# A helical minibinder against an Id-2-related protein

The target was a DNA-binding protein inhibitor Id-2-related protein from Gammaproteobacteria, possibly a single domain of it. Its site combined a largely nonpolar helical surface with a long loop offering polar side chains and backbone groups.

Target sequence: MHYTEEQTAELNILIFYSVKTNDQGIKIHSTAPSEKIAAVQRLFEKGLVTHKDGGYLTELGLKAAEHAQSLILMLAPHKHSIAS

Starting binder, 93 residues: SLSSKLSKKQRKTIKKFENALDDILQNPDDAEKKEGFAKLYGDLNAYYDGLEEIEFKDDDEKARTKAAQNLVTKIQNELMEGAAEYLAYLASQ

Predicted starting complex, target first:
Amino acid sequence: MHYTEEQTAELNILIFYSVKTNDQGIKIHSTAPSEKIAAVQRLFEKGLVTHKDGGYLTELGLKAAEHAQSLILMLAPHKHSIAS
Amino acid sequence: SLSSKLSKKQRKTIKKFENALDDILQNPDDAEKKEGFAKLYGDLNAYYDGLEEIEFKDDDEKARTKAAQNLVTKIQNELMEGAAEYLAYLASQ
Repeated sequence: MHYTEEQTAELNILIFYSVKTNDQGIKIHSTAPSEKIAAVQRLFEKGLVTHKDGGYLTELGLKAAEHAQSLILMLAPHKHSIAS
Repeated sequence: SLSSKLSKKQRKTIKKFENALDDILQNPDDAEKKEGFAKLYGDLNAYYDGLEEIEFKDDDEKARTKAAQNLVTKIQNELMEGAAEYLAYLASQ
């Protein structure tokens, strides 16, 4: 059992919310890659984002995005793993 | 290719976005890089919204507009993936 490509696509969208400006939602346009369109739709179906094409994080979505960012930070290479 | 379908003005604008993304990805300053991703994402959406409001006069204008939309979302996808990779990198500092 391993992380799926679908789960990775969803996590990448959730993490991007931490980068965007505070007054702007996310919109996955109809010309975006099909896998990103499907990923944001799955996030909406799970109650993590406000609209089928993104929008804002819900309360549950905010928690999920925080966990995703924390996990990436914890799994990133530690400073001591960098060659001197 | 999609860029060959663009008007000269559209091609210049798309090139400007591509260069802006490259500059953000190469910027070593963490705060500027994050701010850059956010600003460019907004600029891409504003441009896309303008393209959606065009009432097409003919099939050529429709094709040029769709090509520009496809390139904008291609750049947006690359931006989102680059931002995610960059957030993972920050923990290594």

All structures and binding effects described here were computed, and none was measured. At each step, a script mutated the best binder so far, termed the parent.

## The surface around target F16 and its neighboring loop

In step 1, K34R/E52D/M80F/L87F was predicted to bind more weakly than the parent, the starting design. Binder R34 kept the hydrogen bond to the target S18 backbone but stopped packing on V19. The binder's F80 exchanged target I13 for I26, while its F87 reached further, to target Q69, I72 and L73. A rigid ring may have fitted position 80 less well than flexible methionine, although that mutation was not isolated.

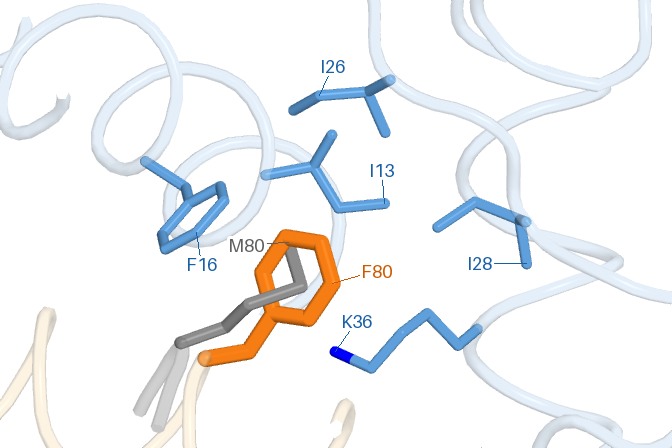
M80F among target I13, F16, I26, I28 and K36, with the old side chain gray, the new one orange and the target blue. In every panel, a dashed line is a polar contact in that particular model; the discussion ignores those that don't recur across predictions.

Step 2, Y48K/Q69N/L87I, was judged strongly destabilizing for the modelled complex, and no reliable pose emerged. In the parent, binder Y48 lay against target H29 and hydrogen-bonded to T31, a pairing of ring and hydroxyl that lysine cannot reproduce. Binder Q69 had bonded to target T31 through its backbone, and binder L87 had covered target I15 and V19.

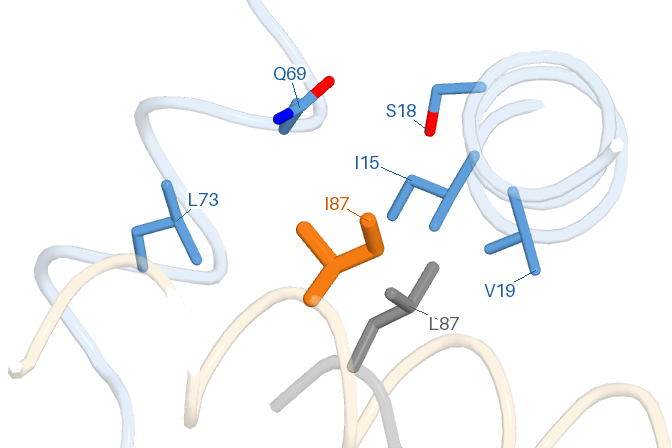
L87I beside target I15, S18, V19, Q69 and L73.

With F37L/A38H/L79V/A83S in step 3, predicted binding strength fell. Binder L37 and S83 both lost target V19, and binder L87 left I15, though binder V79 stayed on F16. New polar links, from binder H38 to the target F16 backbone and from binder D49 to target K27, apparently did not repay the thinner nonpolar cover.

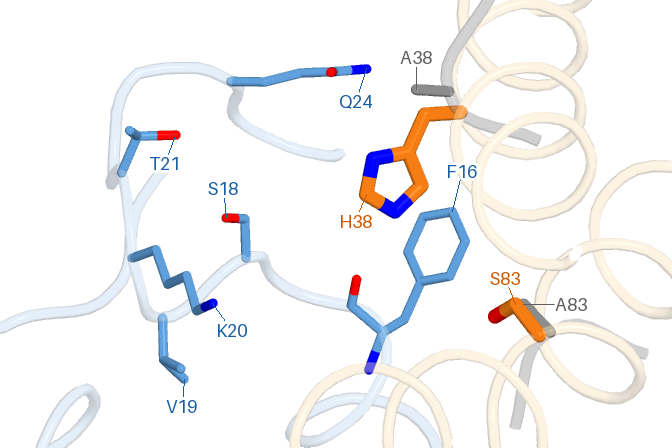
A38H and A83S near target F16, V19, K20 and T21.

In the simulations of step 4, Y48H/D49Y/A88F/Q93Y was predicted to bind far less favorably than the parent and could not be placed with confidence. Histidine kept a ring at binder position 48 but lacked tyrosine's reach toward target T31. Binder A88 had only grazed target I72 and A76, where phenylalanine may have been too bulky.

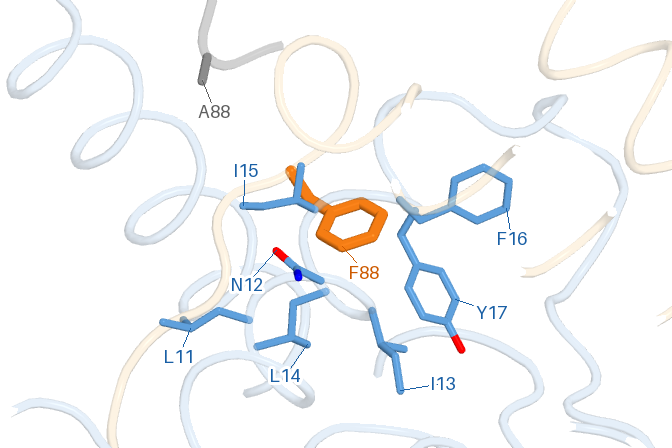
A88F, with the variant laid onto the parent's pose, shown with target residues L11 to Y17.

## The target loop from K27 to T31

The step 5 variant, T73V/L87A/Y89F/A91K, was expected to bind much more weakly than the parent. Valine resembles threonine in shape but has no hydroxyl, so binder V73 still packed on target H29, T31 and A32 while losing its hydrogen bonds to T31. Binder Q69 and N70 also let go of that residue. Meanwhile, binder A87 hardly reached target I15 and V19, and new packing of binder F89 on target P77 evidently did not compensate.

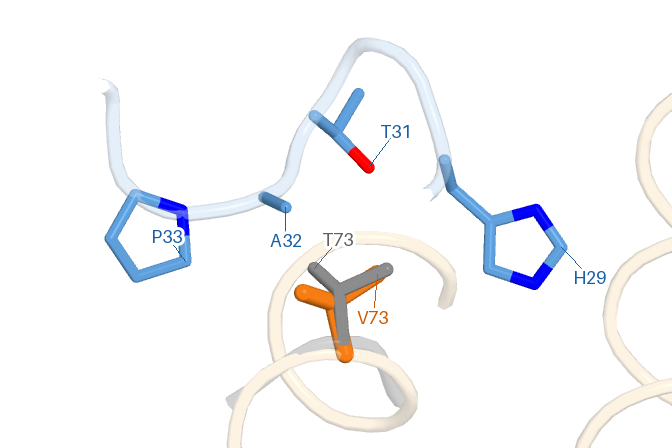
T73V against target H29, T31, A32 and P33.

For step 6, Y41M/K66M/Q69E/N70S, the computed verdict was severe destabilization, with no dependable pose. Binder Y41 had packed on target F16 and I26 and hydrogen-bonded to the K27 backbone. Methionine could supply nonpolar surface but no equivalent bond. The other mutations all lay near target T31, leaving the cause unresolved.

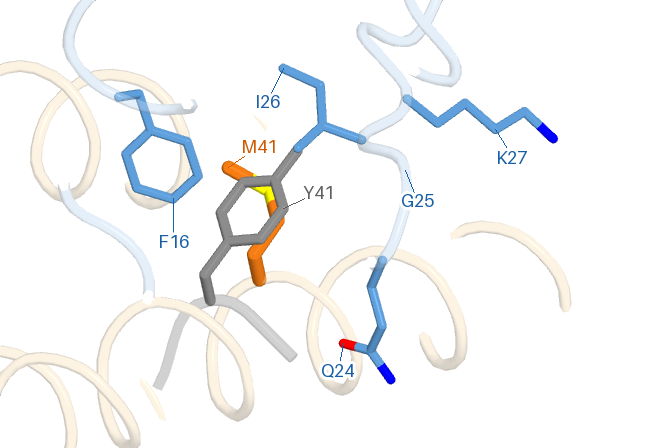
Y41M near target F16, Q24, G25, I26 and K27.

Predicted binding strength persisted with K66Q/N70H/A91L in step 7, and the parent was retained. Binder H70 packed on target T31 as asparagine had, whereas binder L91 only brushed target Q69 and L73, and binder M80 lost target I13. The mutated positions seemed to tolerate some variation.

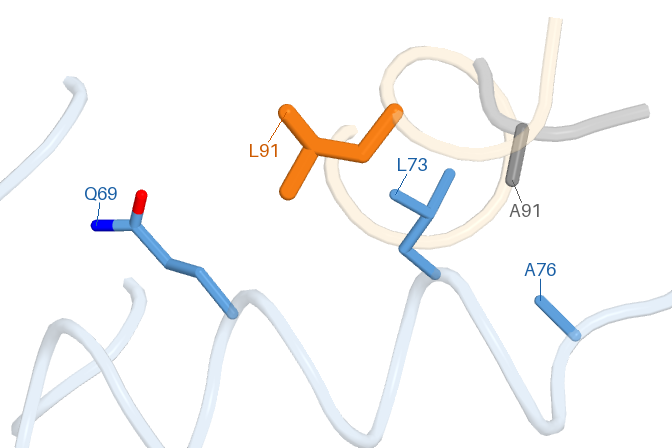
A91L beside target Q69, L73 and A76.

In step 8, Y48L/A88I/A91L was modelled as binding far less favorably than the parent, without a trustworthy pose. Since A91L had just been tolerated, suspicion fell on the other mutations. Leucine at binder position 48 could not hydrogen-bond to target T31, and isoleucine at 88 may have crowded target I72 and A76.

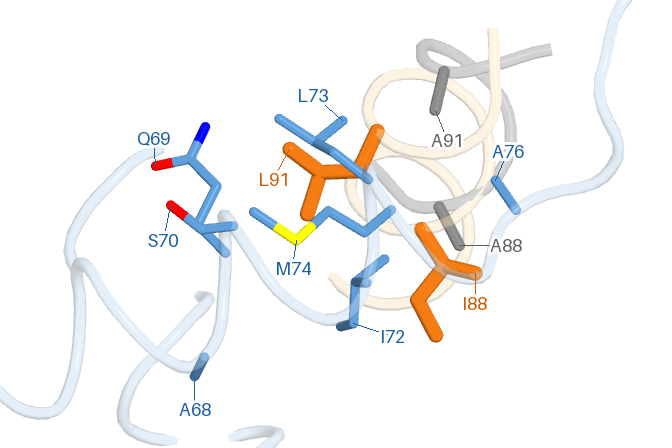
A91L and A88I, with the variant laid onto the parent's pose, near target Q69, I72, L73 and A76.

Step 9 brought A38D/Q69D/A84M/Q93L, for which much weaker binding was predicted and no convincing pose was found. Binder A38 had sat loosely by target V19 and K20, and binder A84 by target N12 and I15. Aspartate favors helices less than alanine or glutamine, and might have disturbed the binder backbone at 69 that engaged target T31.

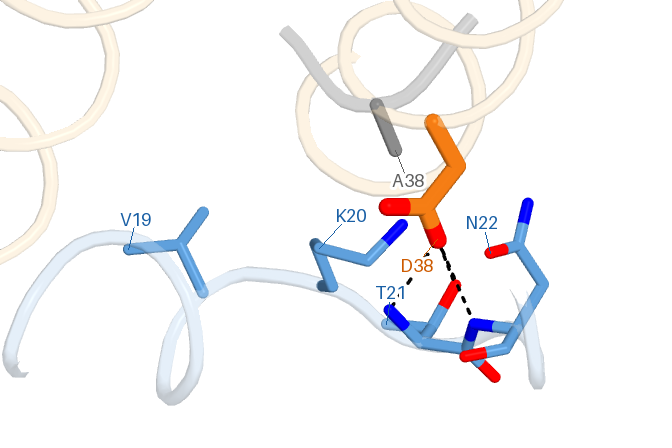
A38D near target V19, K20, T21 and N22.

G42P/K66R/T73S/M80R, in step 10, was also modelled as strongly destabilizing, leaving the binder's placement uncertain. Binder M80 had nestled among target I13, F16, I28 and K36, so arginine would bring a positive charge into mostly nonpolar surroundings beside a lysine. Proline could additionally have distorted binder helix 2.

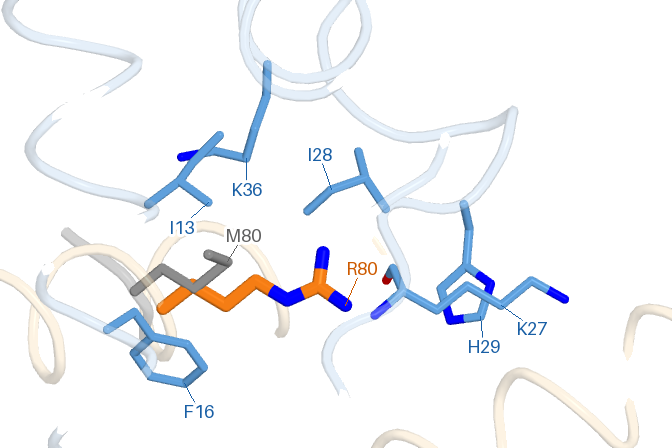
M80R, with the variant laid onto the parent's pose, among target I13, F16, I28 and K36.

## Binder helix 3 and the target helices

With A38S/A84N/L87Y in step 11, predicted binding strength grew, and this variant became the parent. Binder S38 packed on target K20 and hydrogen-bonded to the T21 backbone. Binder N84 bonded to the target N12 backbone and packed on I15 and F16, while binder Y87 spanned target I15, S18, Q69, I72 and L73. Together these gains seemed to outweigh the loss of target V19 by binder residues 37 and 87, and of target I13 by binder M80.

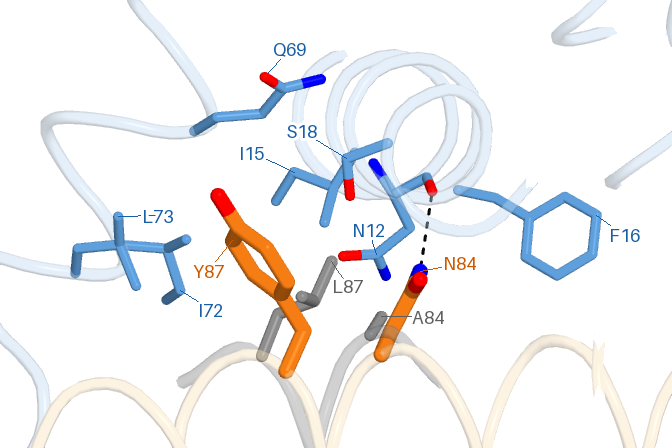
L87Y and A84N against target N12, I15, F16, S18, Q69, I72 and L73.

In step 12, T65I/N70L/N77D/Y89S was predicted to bind more favorably than the parent and replaced it. Binder D77 kept its packing on target P33 and K36, but the hydrogen bond to K36 became a salt bridge. This charge pairing was the likeliest, though unproven, source of the gain, as binder L70 still packed on target T31 and neither I65 nor S89 of the binder made lasting contact.

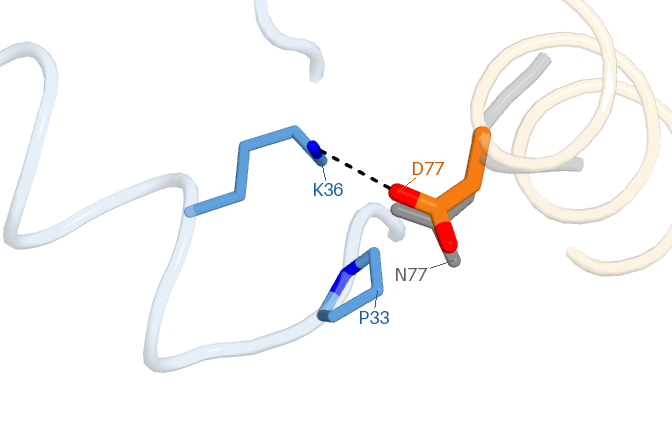
N77D beside target P33 and K36.

The step 13 variant, T73V/Q76G/L79A/L90I, was expected to bind much more weakly than this new parent and yielded no credible pose. Valine again removed the binder hydroxyl facing target T31. Alanine shortened binder residue 79, which had rested on target F16, and glycine may have loosened helix 3 near target H29.

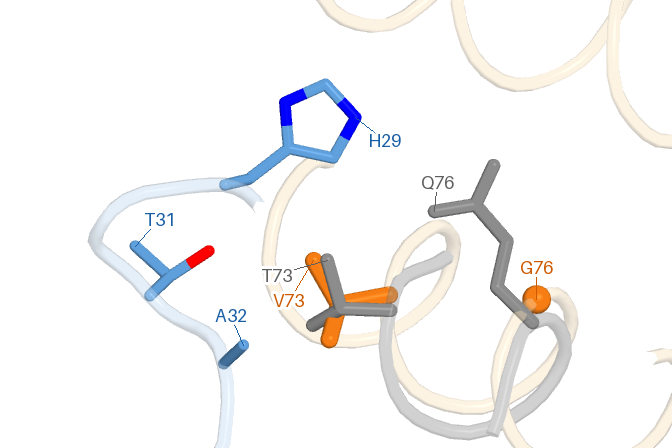
T73V and Q76G near target H29, T31 and A32.

Step 14, G42N/Y48I/D77R/A88L, was computed to be strongly destabilizing. The binder shifted, and its R77 left target P33 and K36 to graze T21, consistent with repulsion between like charges. Binder I48 had no stable partner, and binder K66, Q69 and T73 each lost contact with target T31 or H29.

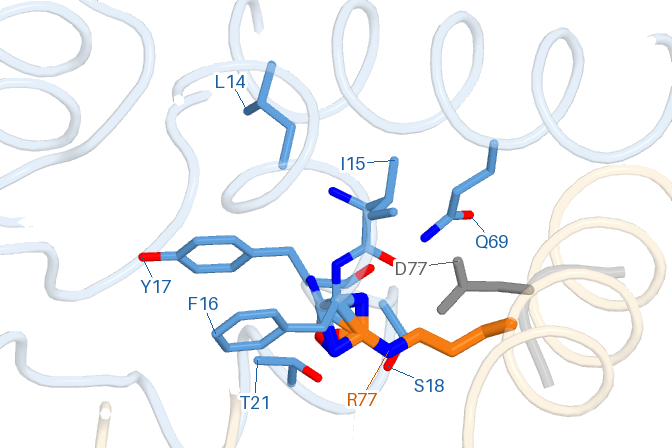
D77R, with the old binder laid onto the new pose, shown with target L14 to S18, T21 and Q69.

## The target surface from H29 to K36

With S4A/T73S/K74E in step 15, predicted binding strength held steady, so the parent stayed. Binder S73 still packed on and hydrogen-bonded to target T31, although it gave up H29, A32 and the T31 backbone. The other mutated residues made no lasting target contact. Set against the valine variants, this suggested that the hydroxyl mattered more than the methyl group.

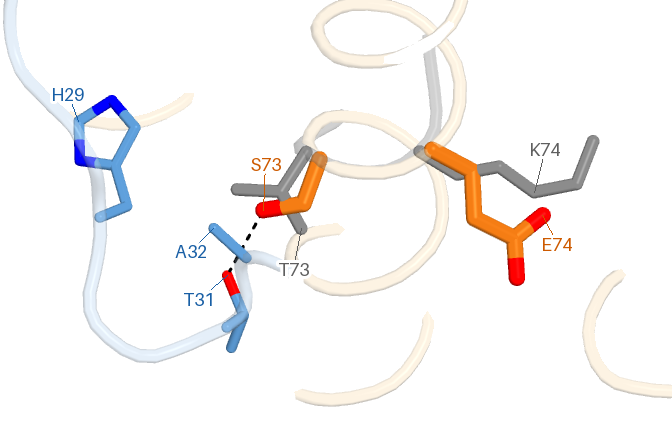
T73S and K74E near target H29, T31 and A32.

In step 16, K66R/D77L/A88I/A91Q was modelled as binding far less favorably than the parent. Binder L77 packed on target P33 and K36 but could not form the salt bridge. Binder I88 gained packing on target I72 and binder Q76 bonded to target H29, yet binder Q69 and T73 each lost a hydrogen bond to target T31. Added packing was apparently a poor exchange for these polar links.

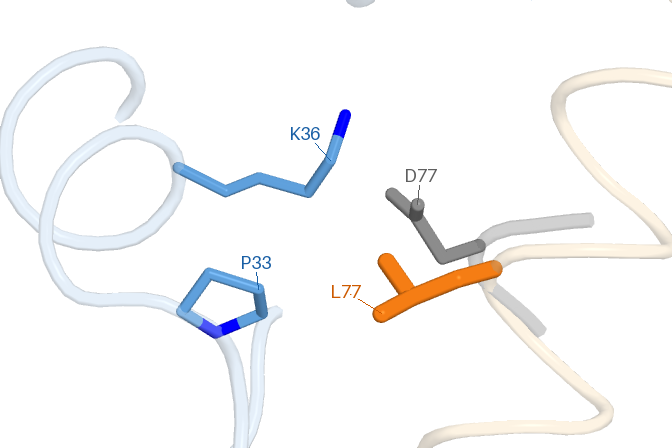
D77L beside target P33 and K36.

For S38A/L70N/T73V/N84D in step 17, much weaker binding was predicted, with no reliable pose. Binder positions 38 and 70 reverted to their starting residues, and both 38 and 73 lost hydroxyls. Binder N84 had bonded to the backbone of target N12 and F16, and aspartate, unlike asparagine, cannot donate a side-chain hydrogen bond to a carbonyl.

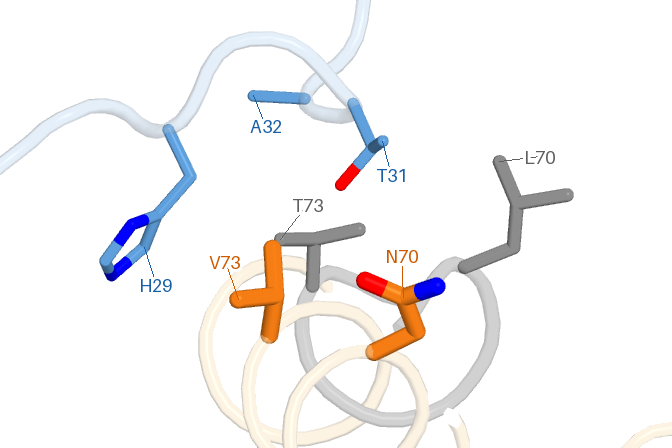
T73V and L70N near target H29, T31 and A32.

Step 18, Q76L/D77Y/N84D, was judged severely destabilizing in the model, which settled on no convincing arrangement. Tyrosine removed the negative charge facing target K36, aspartate again displaced the binder's amide at 84, and leucine replaced a binder glutamine that had only skimmed target H29. Either D77Y or N84D could have explained the result.

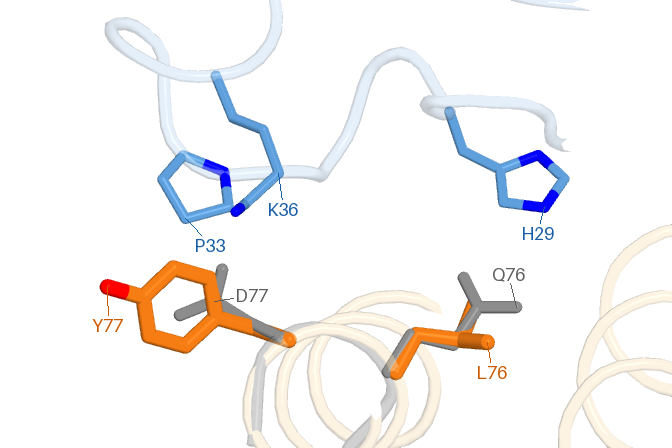
D77Y and Q76L, with the variant laid onto the parent's pose, near target H29, P33 and K36.

With S4A/E55K/T73S in step 19, predicted binding strength was essentially unchanged, and the parent was kept. Binder S73 again held its hydrogen bond to target T31, while binder Q76 took over from N45 in bonding to target H29. The mutations in the binder's loops made no steady target contact.

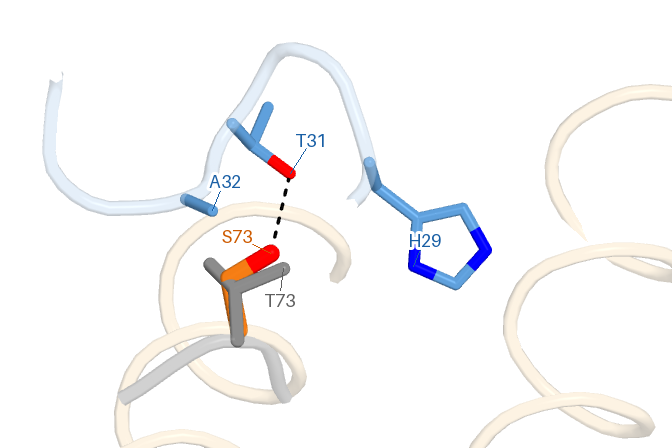
T73S against target H29, T31 and A32.

## The assembled interface

The best design was that of step 12, carrying A38S/T65I/N70L/N77D/A84N/L87Y/Y89S. It was predicted to bind far better than the starting design, through a confidently modelled interface.

Final sequence: SLSSKLSKKQRKTIKKFENALDDILQNPDDAEKKEGFSKLYGDLNAYYDGLEEIEFKDDDEKARIKAAQLLVTKIQDELMEGANEYYASLASQ

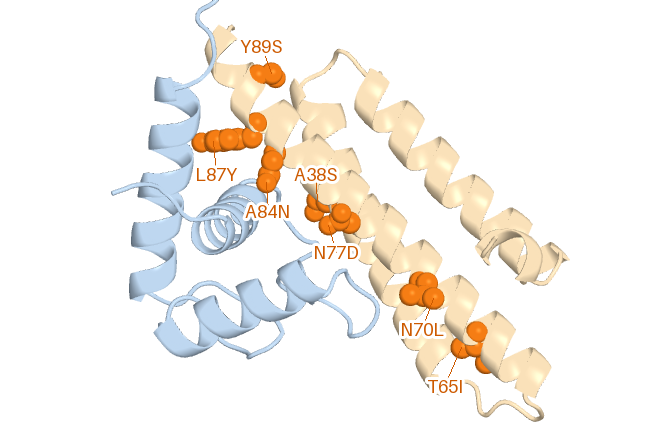
The whole final complex, with the target pale blue, the binder pale orange and side chains that differ from the start as orange spheres.

Because mutations came in groups, the preferences of single positions remained inferences. Along the target loop, the predictions favored binder residues that could both pack and hydrogen-bond: S38 at target K20 and T21, Y41 at I26 and the K27 backbone, Y48 at H29 and T31, and threonine or serine at 73 facing T31. They also favored an acidic residue at binder position 77, opposite target K36.

On the helical surface, the predictions favored nonpolar binder L79, M80 and A83 around target F16, an amide at 84 for the target N12 and F16 backbone, and tyrosine at 87 reaching target I72 and L73. Every variant that replaced binder Y41, Y48, Q69, M80 or D77, enlarged A88, or placed valine at 73 or aspartate at 84 was predicted to bind more weakly, marking these as the changes to avoid.